Scientist: The target is a JAB domain-containing protein from an unclassified Polaromonas, and the binder is a 90-residue helical miniprotein.

Target: MRTVAPVLDLWLSVDALATIEAASADKYPLETGGILVGYRSGVSQIIESAIGPGPNAVHDRYSFHSDHEWQCDQLDELFLQSKGRQVYLGEWHTHPEGNFRMSTVDRLTLARICRTKRSSAPNAFMVIGAGRPGAWLWMAHHFDTQPLFGVFSKLHSVKMKPFR

Starting binder: DDFEDVMDEAVDMIIFLDFNKDGLEKMKKLTPKQKKKLKKILKQLKKLFDELDEMVKKGDFKNSEEQEKAKKKFLKLKKEFKKLLKELKQ

Where is the site?

Colleague: It spans the target's arginine-rich helix from Thr104 to Arg115, a strand at Phe143, and loops including Arg118 and Asp144 to Ser153. Residues numbered above 100 are always the target's, and substitutions are always the binder's. None of these binders has been made or tested, so all structures and binding effects are predictions.

Scientist: Does Met13 to Lys bind more tightly than the starting design?

Colleague: No, far less tightly, by prediction. Met13, in the first helix, lies against the target's Phe152, and with lysine there is no reliable model of the complex. A charge probably suits that aromatic neighbor poorly.

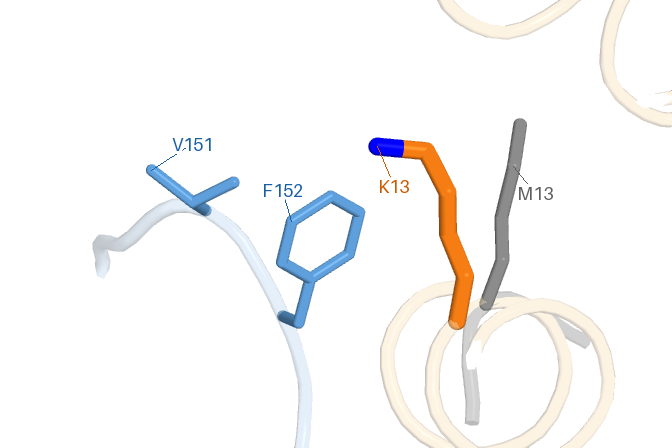
Met13 to Lys near target Val151 and Phe152, with the old side chain gray, the new one orange and target residues blue. Dashes in these pictures mark polar contacts in a single prediction; some don't hold up in repeat predictions, and the text doesn't count them.

Scientist: Rank Asp12 to Ser, Phe16 to Gly and Leu42 to Ala, together, against the start.

Colleague: The variant appears stronger and becomes the current lead. Position 12 trades a salt bridge with Arg107 for contact with Phe152 and hydrogen bonds to the Ser153 backbone. Gly16 gives up phenylalanine's packing against Pro147 and Phe152, while position 42 stays off the interface. Smaller side chains may let the first helix settle closer, though no single substitution can take the credit.

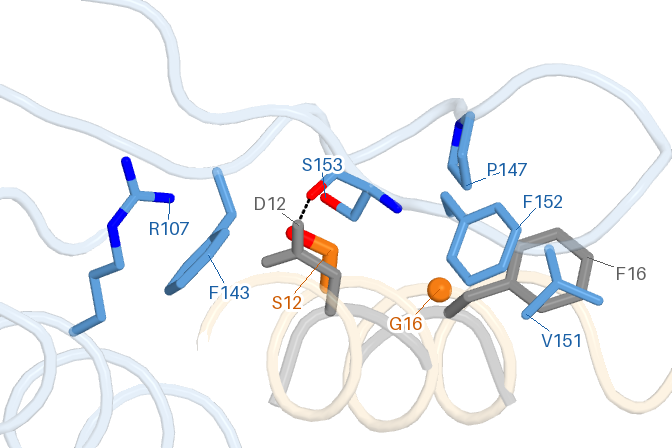
Asp12 to Ser and Phe16 to Gly near target Arg107, Pro147, Phe152 and Ser153.

Scientist: Does binding get worse or better with Ser12 to Gln, Asp18 to Thr and Phe49 to Leu?

Colleague: Much worse, most likely, and the binder sits differently. Gln12 loses the backbone-to-backbone bond with Ser153, and Thr18 loses aspartate's links to Arg115 and Arg118. In the second helix, Phe49 covers Leu108, Ala111, Arg112 and Arg115, whereas leucine meets only Thr104.

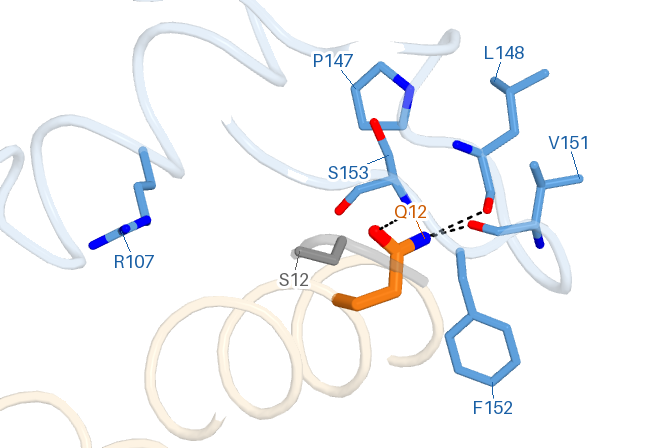
Ser12 to Gln near target Phe152 and Ser153.

Scientist: What's the likely effect of Asp8 to Trp, Met13 to Phe and Asp53 to Arg?

Colleague: Likely a large loss, with no dependable placement of the binder. Asp8 and Asp53 normally pair with Arg107 and Arg112, so this removes favorable charges and may add repulsion. Phenylalanine might also fit less well than flexible methionine against Val151 and Phe152.

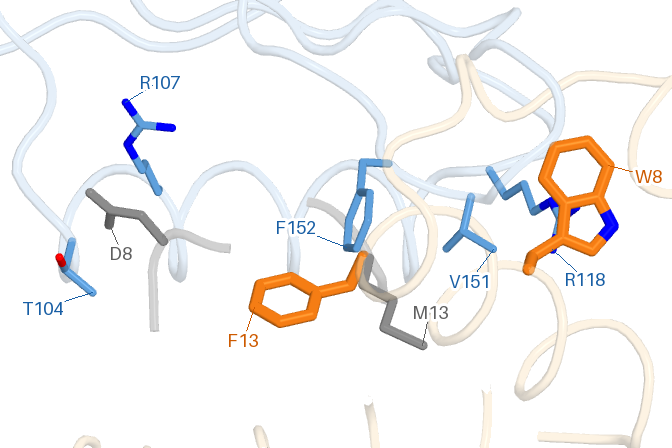
Asp8 to Trp and Met13 to Phe, overlaid on the earlier design's pose, near target Thr104, Arg107 and Phe152.

Scientist: Do Ile14 to Leu, Phe19 to Met and Phe49 to Leu tighten binding?

Colleague: No, predicted binding is far weaker, and the arrangement is uncertain. In the current lead, Ile14 touches Arg115 and Phe19 rests on Asp144, Thr145 and Pro147. Leu49 recurs in a large loss, hinting that the ring matters, but it isn't isolated.

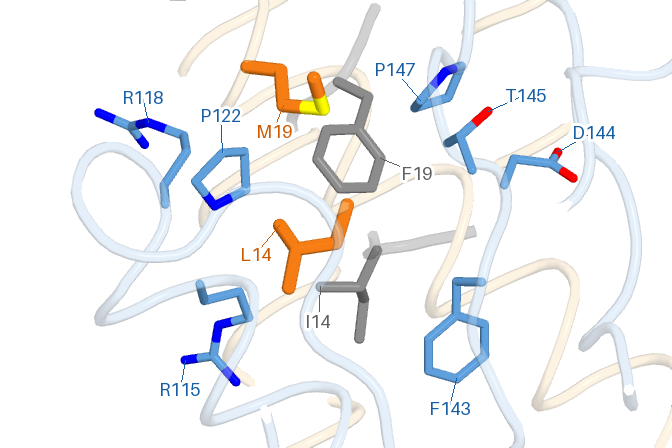
Phe19 to Met and Ile14 to Leu near target Arg115, Asp144, Thr145 and Pro147.

Scientist: How does Phe49 to Tyr with Leu85 to Gln rank?

Colleague: The current lead looks far stronger, and the variant finds no convincing fit. Tyrosine adds a hydroxyl where Phe49 nestles against the target helix, and glutamine puts a polar group where Leu85 grazes Phe149. Either could be responsible.

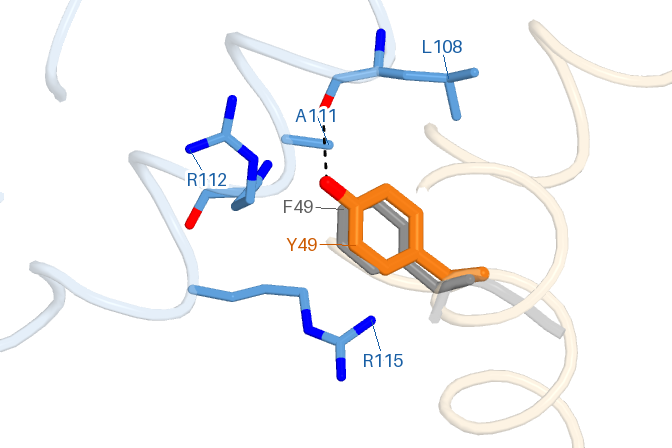
Phe49 to Tyr near target Leu108, Ala111, Arg112 and Arg115.

Scientist: Is binding worse or better with Lys46 to Asp?

Colleague: Better, most likely, so this becomes the current lead. Lys46, in the second helix, lies against Arg115, positive beside positive. Aspartate forms a salt bridge instead, which plausibly explains the gain.

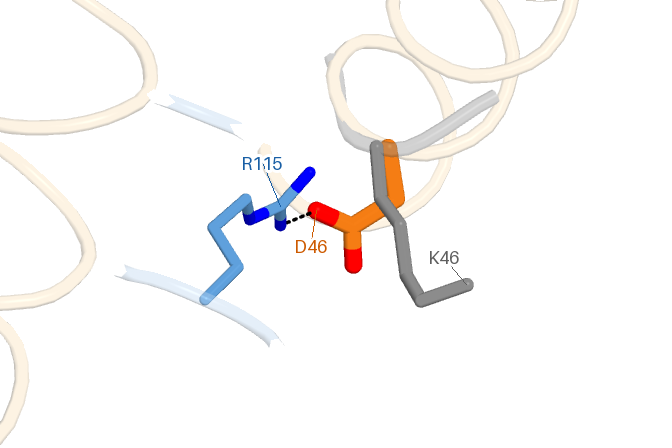
Lys46 to Asp beside target Arg115.

Scientist: What should we expect from Asp8 to Gly, Asp18 to His and Leu24 to Tyr?

Colleague: Likely a large loss. Gly8 gives up the hydrogen bond to Thr104 and the salt bridge with Arg107. His18 touches Arg115 but loses that salt bridge and the bond to Arg118. Tyr24's new contact with Phe149 apparently cannot compensate.

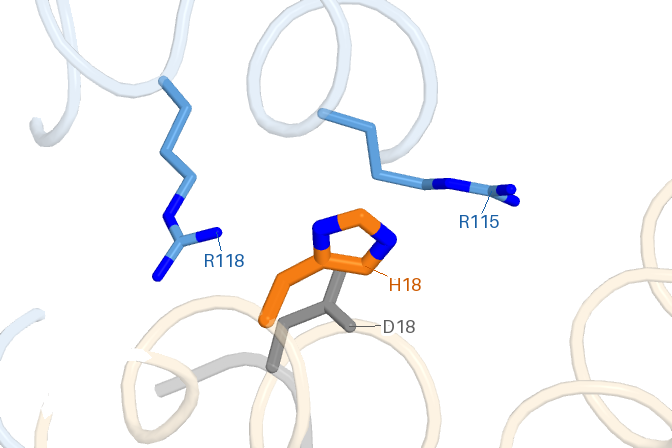
Asp18 to His near target Arg115 and Arg118.

Scientist: Does a variant with Asp8 to Asn, Ile15 to Val and Phe61 to Glu bind more tightly?

Colleague: No, less tightly, as modelled. Asn8 keeps the hydrogen bond to Thr104 but lacks the charge to pair with Arg107. Val15 no longer reaches Arg115, and Glu61, in a loop, abandons phenylalanine's contacts with Thr104, Val105 and Leu108.

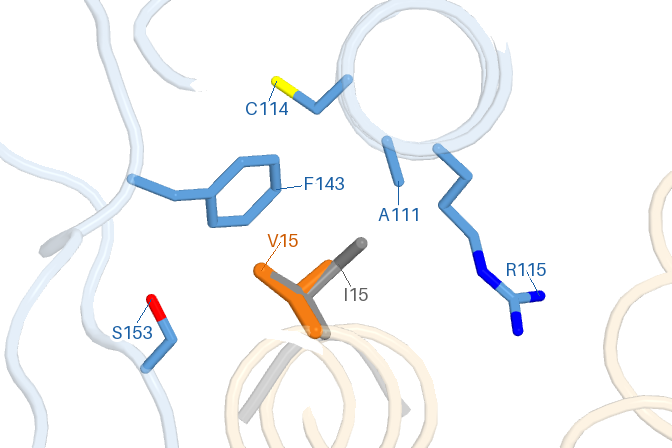
Ile15 to Val near target Ala111, Arg115, Phe143 and Ser153.

Scientist: Rank Val11 to Ile plus Phe81 to Tyr against the current lead.

Colleague: The variant appears stronger and takes over. Ile11 meets Arg107, Leu108 and Phe143, as valine does, perhaps filling the space better. In the third helix, Tyr81 contacts Gly150 and Phe152 in place of Val151, and Leu85 now reaches Gly150. Either substitution could supply the gain.

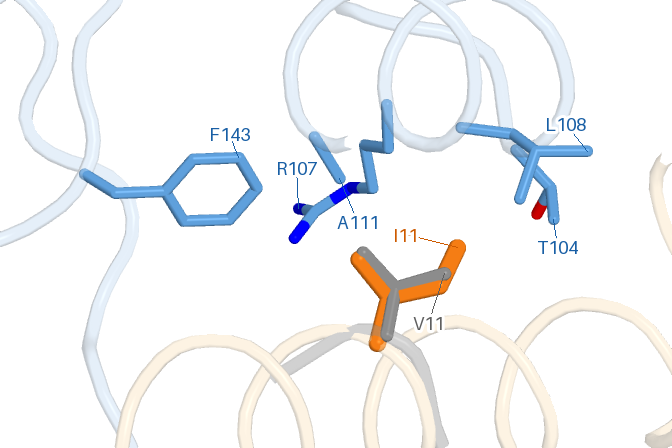
Val11 to Ile near target Arg107, Leu108 and Phe143.

Scientist: Does Ile15 to Val alone make binding worse or better?

Colleague: Most likely neither, so Ile15 stays. Valine loses Arg115 but keeps Ala111, Phe143 and Ser153. That suggests the earlier loss involving Val15 owes more to Asn8 or Glu61.

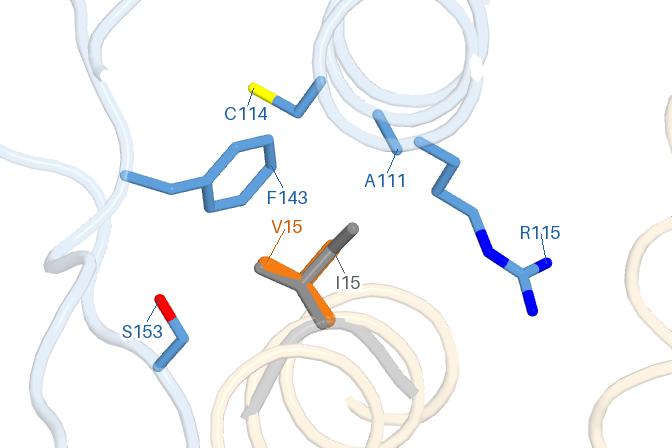
Ile15 to Val beside target Ala111, Arg115, Phe143 and Ser153.

Scientist: What's the likely effect of Met7 to Val with Gly23 to Glu?

Colleague: Likely a large loss. Met7 only brushes Thr104, whereas valine sits against it and Leu108. Glu23 gains a salt bridge with the target's Arg2, where glycine has no lasting contact. But the binder's Glu4 and Asp8 lose their hydrogen bonds to Thr104, which may cost more.

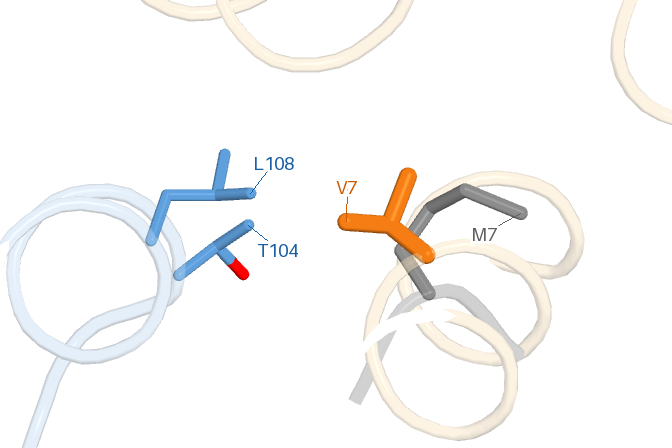
Met7 to Val near target Thr104 and Leu108.

Scientist: Is binding tighter with Ile14 to Tyr, Asp53 to Ile and Lys89 to Arg?

Colleague: No, it's predicted to be far weaker. Tyr14 leans on Ala111 and Arg115, and the binder's Asp18 loses its salt bridge there. Ile53 touches Leu108 and Arg112 but cannot pair charges. Position 89 stays off the interface. The added packing seems a poor trade for salt bridges.

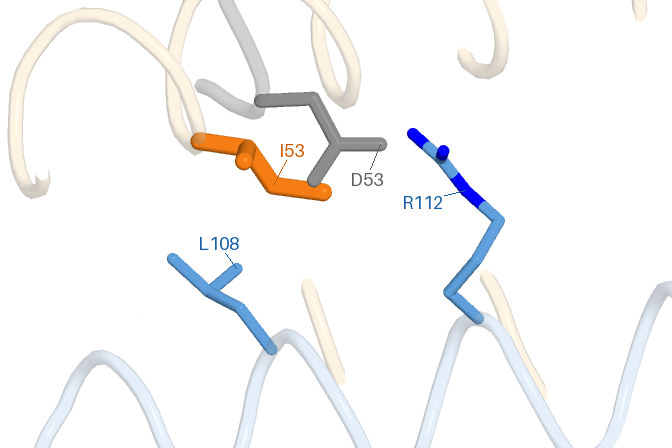
Asp53 to Ile near target Leu108 and Arg112.

Scientist: Which is stronger, the current lead or Glu9 to Ile with Lys21 to Arg?

Colleague: The current lead, by a wide predicted margin. Ile9 loses glutamate's contact with Phe152. Lys21 makes no lasting contact, while arginine brings its charge close to Arg118, probably causing repulsion. The hydrogen bonds to Thr104 also disappear again.

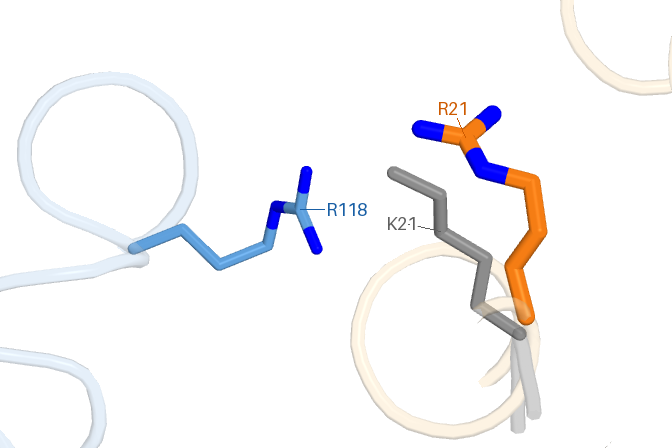
Lys21 to Arg near target Arg118.

Scientist: Do Phe19 to Asn and Leu24 to Val make binding worse or better?

Colleague: Most likely neither, so they aren't kept. Asn19 retains Pro147 but loses Asp144 and Thr145, and Val24 leaves Phe149. A new hydrogen bond from the binder's Asn20 to the Leu148 backbone may compensate.

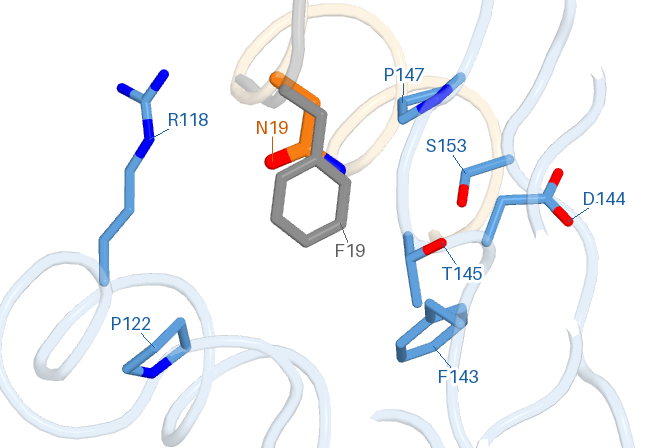
Phe19 to Asn near target Asp144, Thr145 and Pro147.

Scientist: Which design is best overall?

Colleague: The one carrying Ile11, Ser12, Gly16, Ala42, Asp46 and Tyr81, predicted to bind far better than the start, with a confidently modelled interface.

Its sequence: DDFEDVMDEAISMIIGLDFNKDGLEKMKKLTPKQKKKLKKIAKQLDKLFDELDEMVKKGDFKNSEEQEKAKKKFLKLKKEYKKLLKELKQ

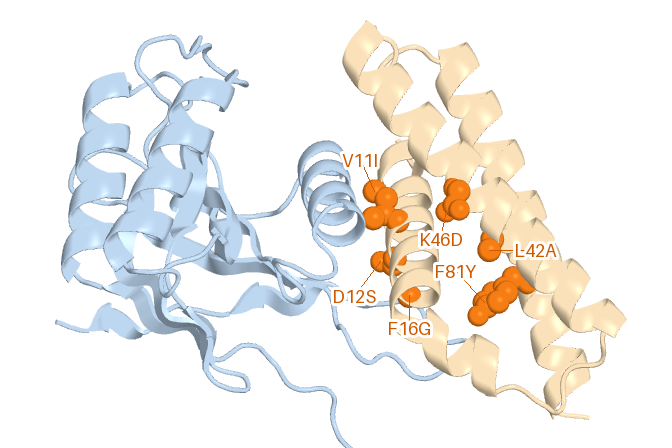
The final complex, with the target pale blue, the binder pale orange and side chains that differ from the start as orange spheres.

Scientist: What does this target want from a binder?

Colleague: The predictions favor acidic side chains at binder positions 8, 18, 46 and 53, facing Arg107, Arg115 and Arg112. Between them they favor nonpolar packing from Ile11, Phe49 and isoleucine or valine at 15. Along the target's Phe152 loop, they favor Met13 and Tyr81, with small residues at 12 and 16. Positions 19 and 24 seem more forgiving. Much of this rests on combined substitutions, but the models argue against lysine at 13, positive charge near the arginines, and new contacts bought at the expense of those salt bridges or the hydrogen bonds to Thr104.